Student: Which surface of the target does this nanobody cover?

Tutor: The target is HapK, a bacterial REDY-like protein. The binder lies across a helical stretch, the loop after it and an adjoining strand, where hydrophobic side chains sit among charged ones. Every structure and outcome here is a computed prediction, with no assay behind it.

Student: Here are the sequences, each numbered sequentially, so the nanobody follows no antibody numbering scheme.

Target: MPKEIILYNLKDAVTDEEYQRYCADKKGPLIKSLPSCNDFTLVRITGSQKGEIPYAYVGIVDVTSIEDWKRDASSEPFQGFLKEWIPMVKDFHILMGSEVYGR

Starting binder: QVQLQESGGGLVQAGGSLRLSCAASGSTANAYLVGWYRQAPGKQRELVAAIIDSVITLYANSVKGRFTISRDNAANTVYLQMNSLKPEDTAVYYCNVETSDSRGRDIDYWGQGTQVTVSS

The two are predicted to dock like this:
Amino acid sequence: MPKEIILYNLKDAVTDEEYQRYCADKKGPLIKSLPSCNDFTLVRITGSQKGEIPYAYVGIVDVTSIEDWKRDASSEPFQGFLKEWIPMVKDFHILMGSEVYGR
Amino acid sequence: QVQLQESGGGLVQAGGSLRLSCAASGSTANAYLVGWYRQAPGKQRELVAAIIDSVITLYANSVKGRFTISRDNAANTVYLQMNSLKPEDTAVYYCNVETSDSRGRDIDYWGQGTQVTVSS
């Protein structure tokens, strides 16, 4: 099962409370509504064995295929979401992977 | 360290075209956003177009269908093709690269800007 994994931080002016409210109201519902989205998990990292947390958030999307996801990412709803999301985040990396163990 | 140099601005009649270039010195391979912003006199700087983590393109509604952002990794250069220009597109256009240092801290690099003036 292909997965899209997004690691990122919030821009300095954005609080976790503000961002998590945005995720509950806007980002989460949008991502789950995408045809290519089989599942979406968003994690706030709360600790690190080394002390410093290099990325505060991890998003994990189970996608139907990379091609399907690229099509959804070009859609008008996703473009509208990006215009809201990009000003709030920084340091993001988009990673593609395949599940090797899980359900 | 990344240094950005814009070129391609100038005066053009409405309906015309310009191609902006932004040459980067230094690696932009770790950039999570490369893009173009513009600022007209008395207005706030606004995003025009961006390439997000080399995967997704984003455009301001006002330029969608007229402007095209592209990137040449071999030349380490970002382009903005601007077609069907309108007087409202008159602004200083800035190249922007957002990346992280070795510790993951956000670093914004900006060019000095290039003036685009569209006459009616």
């Amino acid at each position: 099962m292909p997965k899209e994994i997004i690691l990122y931080n919030l821009k300095d002016a954005v609080t976790d409370e503000e961002y998590q409210r945005y995720c509950a109201d806007k980002k989460g519902p949008l991502i789950k509504s995408l045809p290519s989205c089989n599942d979406f998990t968003l994690v706030r990292i709360t600790g690190s064995q080394k002390g410093e947390i290099p990325y505060a958030y991890v998003g994990i999307v189970d996608v139907t295929s990379i091609e399907d996801w690229k099509r959804d990412a070009s859609s008008e709803p996703f473009q509208g979401f990006l215009k809201e999301w990009i000003p709030m985040v920084k340091d993001f990396h988009i990673l593609m992977g395949s599940e090797v163990y899980g359900r | 360290q990344v240094q950005l140099q814009e070129s391609g601005g100038g005066l053009v009649q409405a309906g015309g075209s310009l191609r902006l270039s932004c040459a980067a010195s230094g690696s932009t391979a770790n950039a999570y956003l490369v893009g173009w912003y513009r600022q007209a006199p008395g207005k706030q700087r606004e995003l025009v177009a961006a390439i997000i983590d080399s995967v997704i393109t984003l455009y301001a509604n006002s330029v969608k269908g007229r402007f095209t952002i592209s990137r040449d990794n071999a030349a380490n250069t970002v382009y903005l093709q601007m077609n069907s220009l309108k007087p409202e597109d008159t602004a200083v256009y800035y190249c922007n690269v957002e990346t992280s240092d070795s510790r993951g801290r956000d670093i914004d690099y900006w060019g000095q800007g290039t003036q685009v003036t569209v006459s009616s």

What does Y32F do in the binder's CDR1?

Tutor: It ranks worse. Tyr32 rests against the target's Lys90, Asp91 and Phe92, whereas the Phe variant has no reliable modelled placement. The hydroxyl may suit this charged loop, though it shows no specific hydrogen bond. The starting design remains the parent sequence.

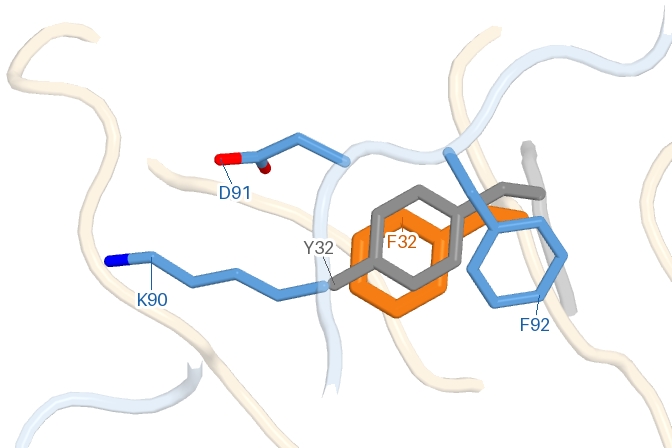
Y32F is shown beside target Lys90, Asp91 and Phe92, with the old side chain gray, the new one orange and target residues blue. These views use one predicted model apiece and draw its polar contacts as dashes; the description keeps to bonds found in a majority of the models.

Student: And I52L, in CDR2?

Tutor: Predicted binding is far stronger. Leu touches the same hydrophobic target residues as Ile: Leu82, Ile86 and Phe92. Around it, binder Val55 and Ile56 now reach target Ile94, and framework Lys64 hydrogen-bonds to the backbone of target Ser74. Moving the branch away from the backbone probably lets the loop settle better. This becomes the parent sequence.

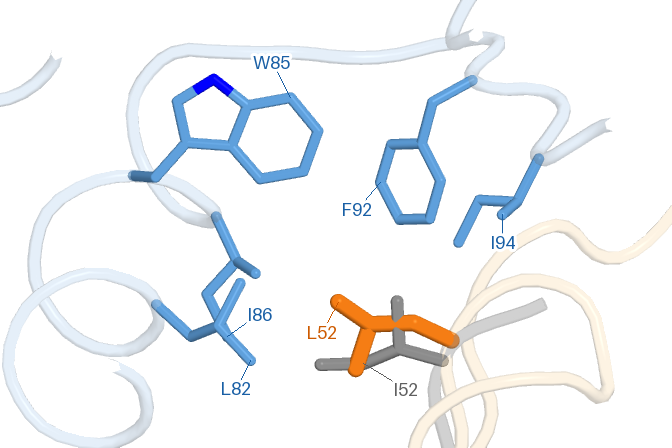
I52L is shown with target Leu82, Trp85, Ile86, Phe92 and Ile94.

Student: What about Y32F/I56P on that background?

Tutor: The calculation strongly disfavors it and cannot place the binder with confidence. Tyr32's contacts with the target loop and Ile56's with target Ile94 are both at stake. Proline could distort CDR2, but Y32F already ranks worse alone, so the blame can't be divided.

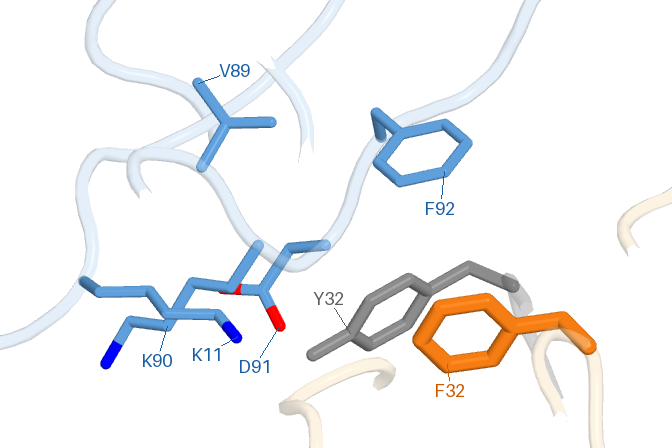
Y32F is shown with target Lys11 and the loop from Val89 to Phe92.

Student: How does V55F fare?

Tutor: Its predicted effect is negative. Val55 touches target Ile94, and Phe adds Trp69, Lys70 and Met96. Those extra contacts don't explain the decline, although the ring may be an awkward fit. Val stays.

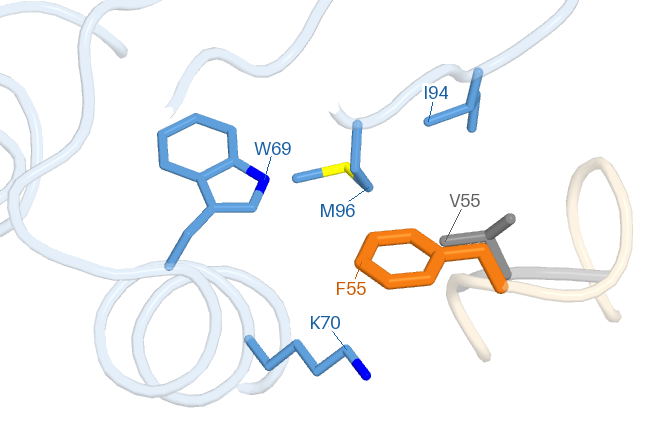
V55F is shown with target Trp69, Lys70, Ile94 and Met96.

Student: What happens with S100Q in CDR3?

Tutor: That variant ranks worse. Gln keeps Ser's contact and hydrogen bond with target Asp91, but the backbone of binder Gly104 loses its bond to target Lys90. The longer side chain may nudge CDR3 aside while adding nothing, so Ser is retained.

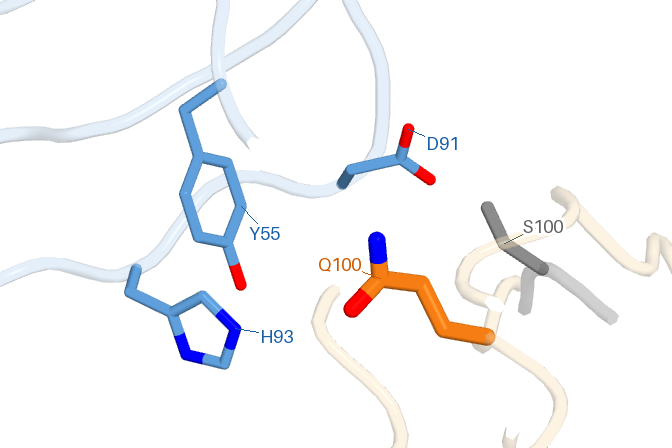
S100Q is shown with target Tyr55, Asp91 and His93.

Student: What if position 32 takes Y32W?

Tutor: It is predicted to be harmless, ranking about level. Trp covers target Lys90, Asp91 and Phe92 as Tyr does. Binder Asp106 switches its salt bridge from target Lys11 to Lys90, and binder Leu33 loses touch with Phe92. Trp and Tyr both offer a ring with a polar group, which Phe lacks, and that may be why both are tolerated. The parent sequence keeps Tyr.

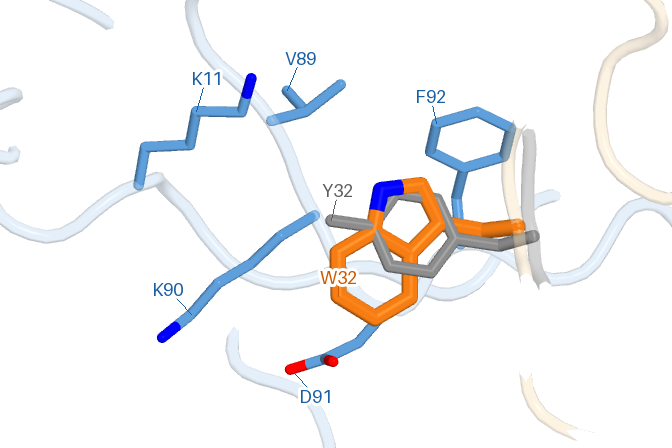
Y32W is shown with target Lys11, Val89, Lys90, Asp91 and Phe92.

Student: And L52Y/Y59Q?

Tutor: Predicted binding is much weaker, with no dependable model of the complex. In the parent sequence, Leu52 sits among hydrophobic side chains, and Tyr59 bonds through its backbone to target Gln79 and Lys83. A tyrosine at 52 may be too bulky, but either mutation could be responsible.

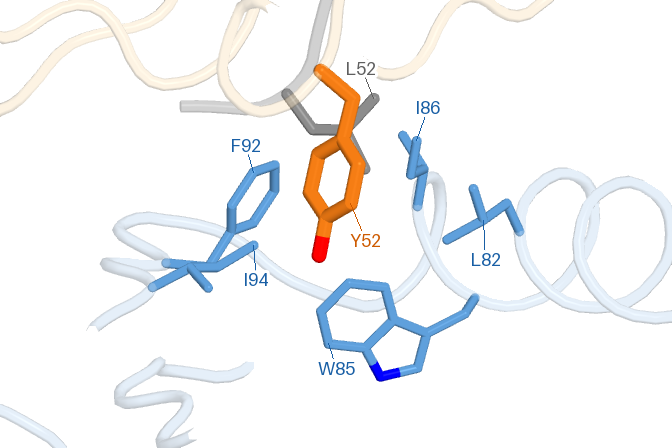
L52Y is shown with target Leu82, Trp85, Ile86, Phe92 and Ile94.

Student: How does L52F/Y59Q compare?

Tutor: It too ranks far below the parent sequence, and its placement is uncertain. Dropping the hydroxyl brings no rescue. Perhaps neither ring fits against target Leu82, Ile86 and Phe92, but both variants share Y59Q, which could itself unsettle the binder. Neither is kept.

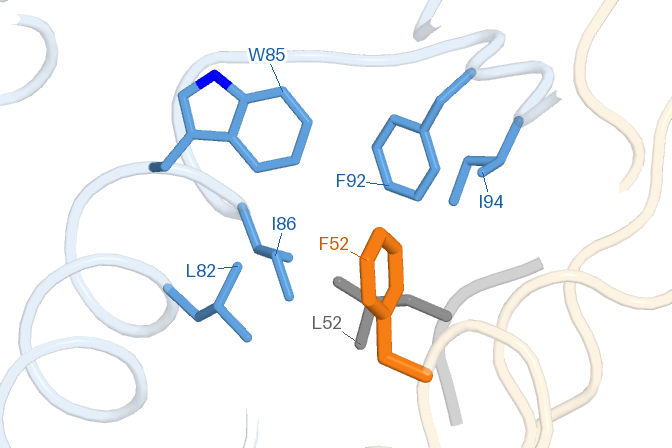
L52F is shown with target Leu82, Trp85, Ile86, Phe92 and Ile94.

Student: What about L52M/E98Q?

Tutor: The pair is predicted to be harmful. Met keeps Leu's partners and adds target Trp85, while in CDR3, Gln98 turns Glu's salt bridge with target Lys11 into a neutral hydrogen bond. Binder Tyr32 gains a bond to Lys11, but binder Asp106 leaves that lysine for Lys90 and comes near the like charge of target Asp12. Poorer charge pairing is a plausible cause, though Met's share is unknown. The pair is dropped.

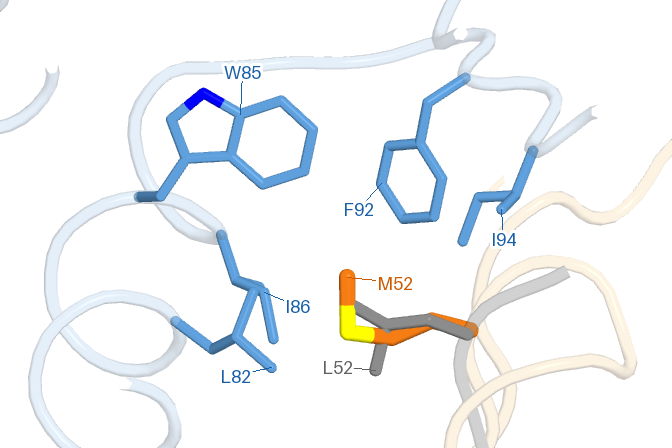
L52M is shown with target Leu82, Trp85, Ile86, Phe92 and Ile94.

Student: What does Y32W/D106Y give?

Tutor: It ranks better and becomes the parent sequence. Trp32 holds the same loop contacts. In CDR3, Tyr106 gives up Asp's salt bridge and lies against target Lys11 and Lys90, whose long side chains can suit an aromatic face. The gain comes despite binder Leu33 losing Phe92 and binder Gly104 losing its bond to Lys90. Since Y32W alone is neutral, D106Y probably supplies the benefit, by itself or together with Trp.

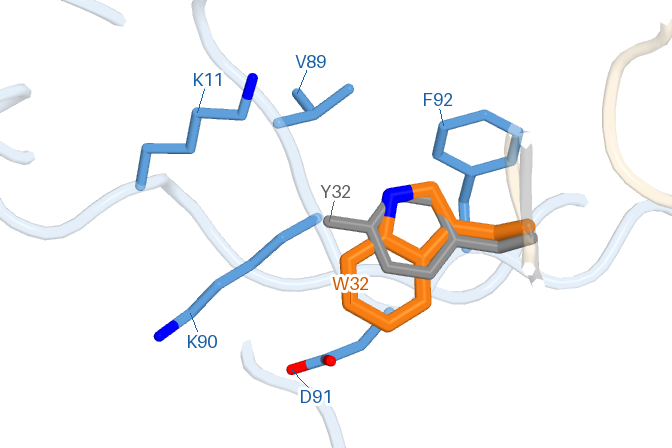
Y32W is shown with target Lys11 and loop residues Val89 through Phe92.

Student: And E98L?

Tutor: The predicted effect is strongly negative, and no trustworthy binding arrangement emerges. Leu cannot form Glu98's salt bridge with target Lys11. With Asp106 already gone, that lysine presumably has no acidic partner left on the binder. Glu stays.

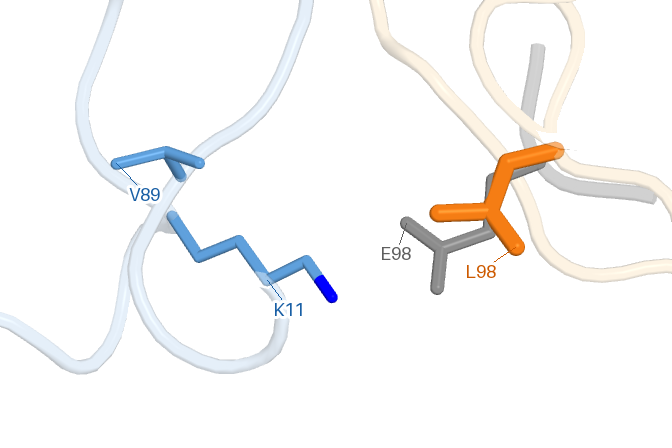
E98L is laid onto the earlier design's pose, beside target Lys11 and Val89.

Student: How about L52V?

Tutor: Val is heavily disfavored by the calculation, which finds no convincing position for the binder. It is shorter than Leu and branches next to the backbone, as Ile does, so it probably fills the space by target Leu82, Ile86 and Phe92 poorly. Leu is kept.

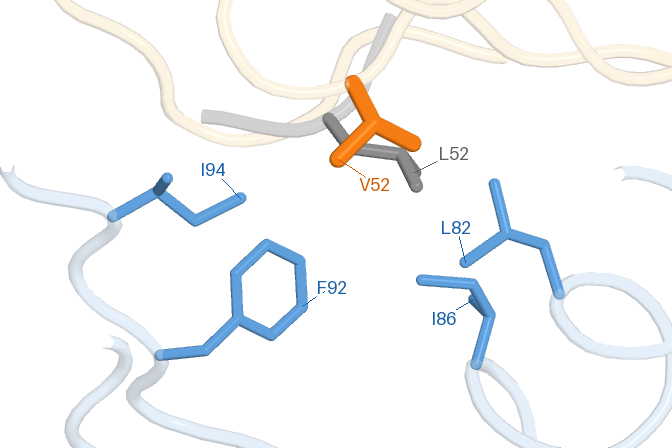
L52V is shown with target Leu82, Ile86, Phe92 and Ile94.

Student: What comes of I56Y/G104K?

Tutor: Predicted binding is stronger, and both mutations enter the parent sequence. Ile56 touches target Ile94; Tyr keeps that, adds Ala73 and hydrogen-bonds to Glu4 and Trp69. Its ring suits the nonpolar surface while its hydroxyl can reach polar partners. Neither Gly nor Lys at binder position 104 holds a steady target contact here, so Tyr is the likelier contributor, though no variant separates them.

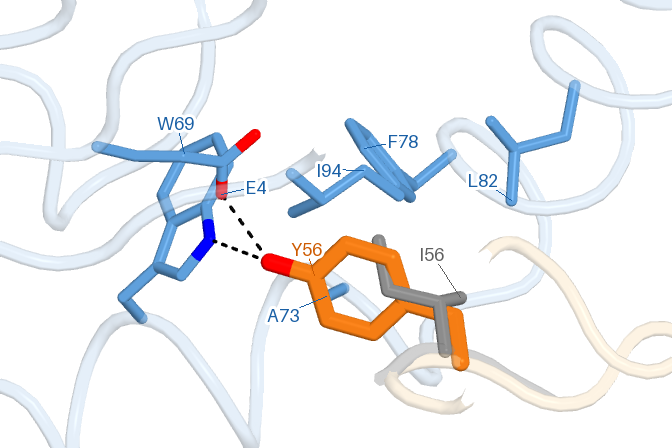
I56Y is shown with target Glu4, Trp69, Ala73, Phe78, Leu82 and Ile94.

Student: And Y56G?

Tutor: That ranks far worse, leaving the modelled complex in doubt. Gly has no side chain to meet target Ala73 and Ile94 or to bond with Glu4 and Trp69, and it may also loosen CDR2. This supports a real role for Tyr56, which stays.

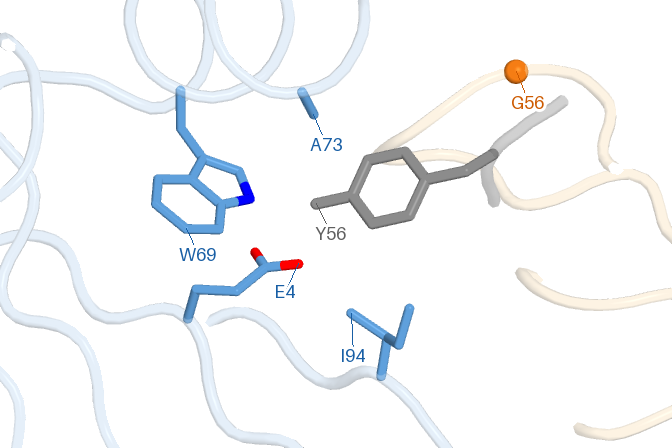
Y56G is shown with target Glu4, Trp69, Ala73 and Ile94.

Student: What about W32I/D53L?

Tutor: Together they are predicted to be very harmful, and the binder has no assured placement. Ile removes the ring from the target loop. In CDR2, Asp53 lies along target Phe92, His93 and Ile94 and hydrogen-bonds to the Ile94 backbone, which a Leu side chain cannot do. Either loss could matter, and neither mutation is kept.

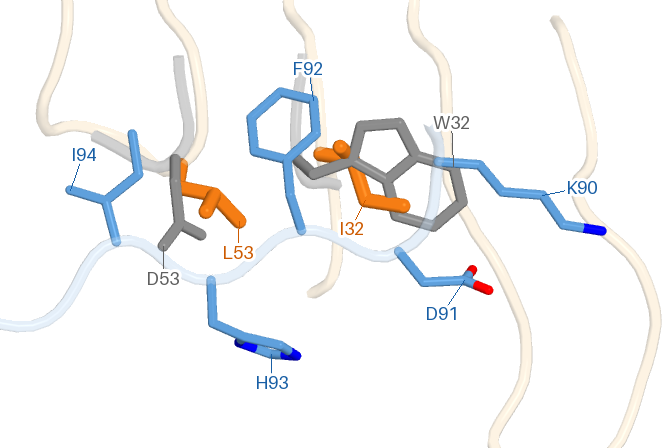
D53L and W32I are laid onto the earlier design's pose, beside target residues Lys90 through Ile94.

Student: What does D53E do?

Tutor: Predicted binding is weaker. Glu preserves the bond to the target's Ile94 backbone and adds one to His93, but no longer nestles against Phe92 and Ile94. Binder Leu52 also loses target Leu82. With the charge unchanged, the extra length seems to spoil the close fit, so Asp remains.

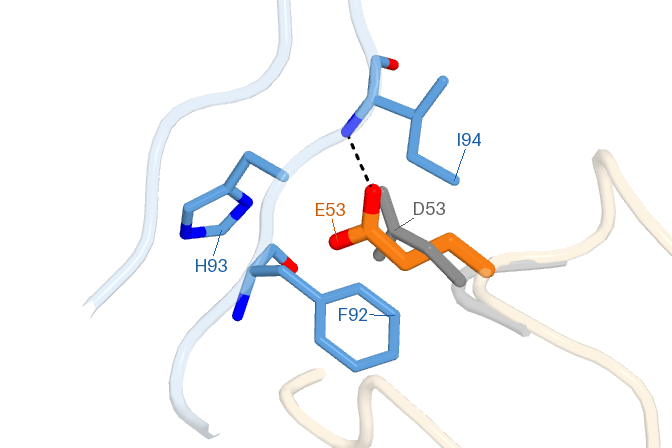
D53E is shown with target Phe92, His93 and Ile94.

Student: And L58Y?

Tutor: The calculation favors it, and it is carried forward. Tyr meets the same target helix residues as Leu: Gln79, Leu82 and Lys83. Binder Leu33 regains Phe92, and Leu52 trades Leu82 for Trp85, while binder Tyr59 and Asn61 lose their bonds to Lys83. A broad ring with a polar tip may suit this partly polar face, though the contacts alone don't settle why.

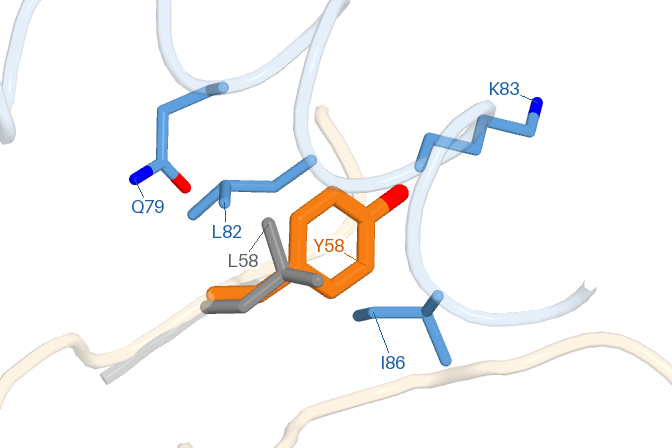
L58Y is shown with target Gln79, Leu82, Lys83 and Ile86.

Student: Which design is best overall?

Tutor: That one, carrying Y32W/I52L/I56Y/L58Y/G104K/D106Y. It ranks far better than the start, and its interface is predicted with confidence.

Its sequence is: QVQLQESGGGLVQAGGSLRLSCAASGSTANAWLVGWYRQAPGKQRELVAAILDSVYTYYANSVKGRFTISRDNAANTVYLQMNSLKPEDTAVYYCNVETSDSRKRYIDYWGQGTQVTVSS

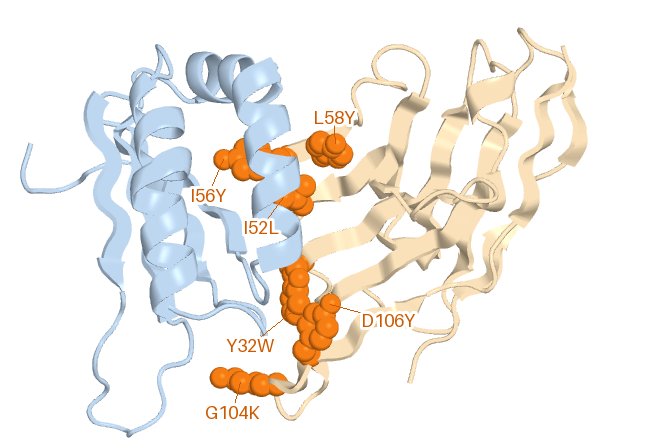
The final complex shows the target in pale blue, the binder in pale orange and side chains changed from the start as orange spheres.

Student: So what does this target want from a binder?

Tutor: The predictions favor a closely fitted CDR2. Leu at binder position 52 suits the hydrophobic patch around target Ile86 and Phe92, while a short Asp53 and a compact Val55 meet the strand at Ile94. Tyr56 combines nonpolar contact with hydrogen bonds to target Glu4 and Trp69, and Tyr58 covers the helix from Gln79 to Lys83.

Around the target's charged loops, they favor Tyr or Trp at binder position 32, an acidic Glu98 facing target Lys11, a small Ser100 and, alongside Trp32, Tyr106 against target Lys11 and Lys90.

They argue against Ile or Val at binder position 52, Phe at 32 or 55, Gly at 56, Leu at 98, and lengthening Asp53 to Glu or Ser100 to Gln. Rings at 52 and proline at 56 are suspect, but appear only with other mutations. Extra contacts alone are a poor guide here, since the calculation seems to reward side chains that fit without displacing their neighbors.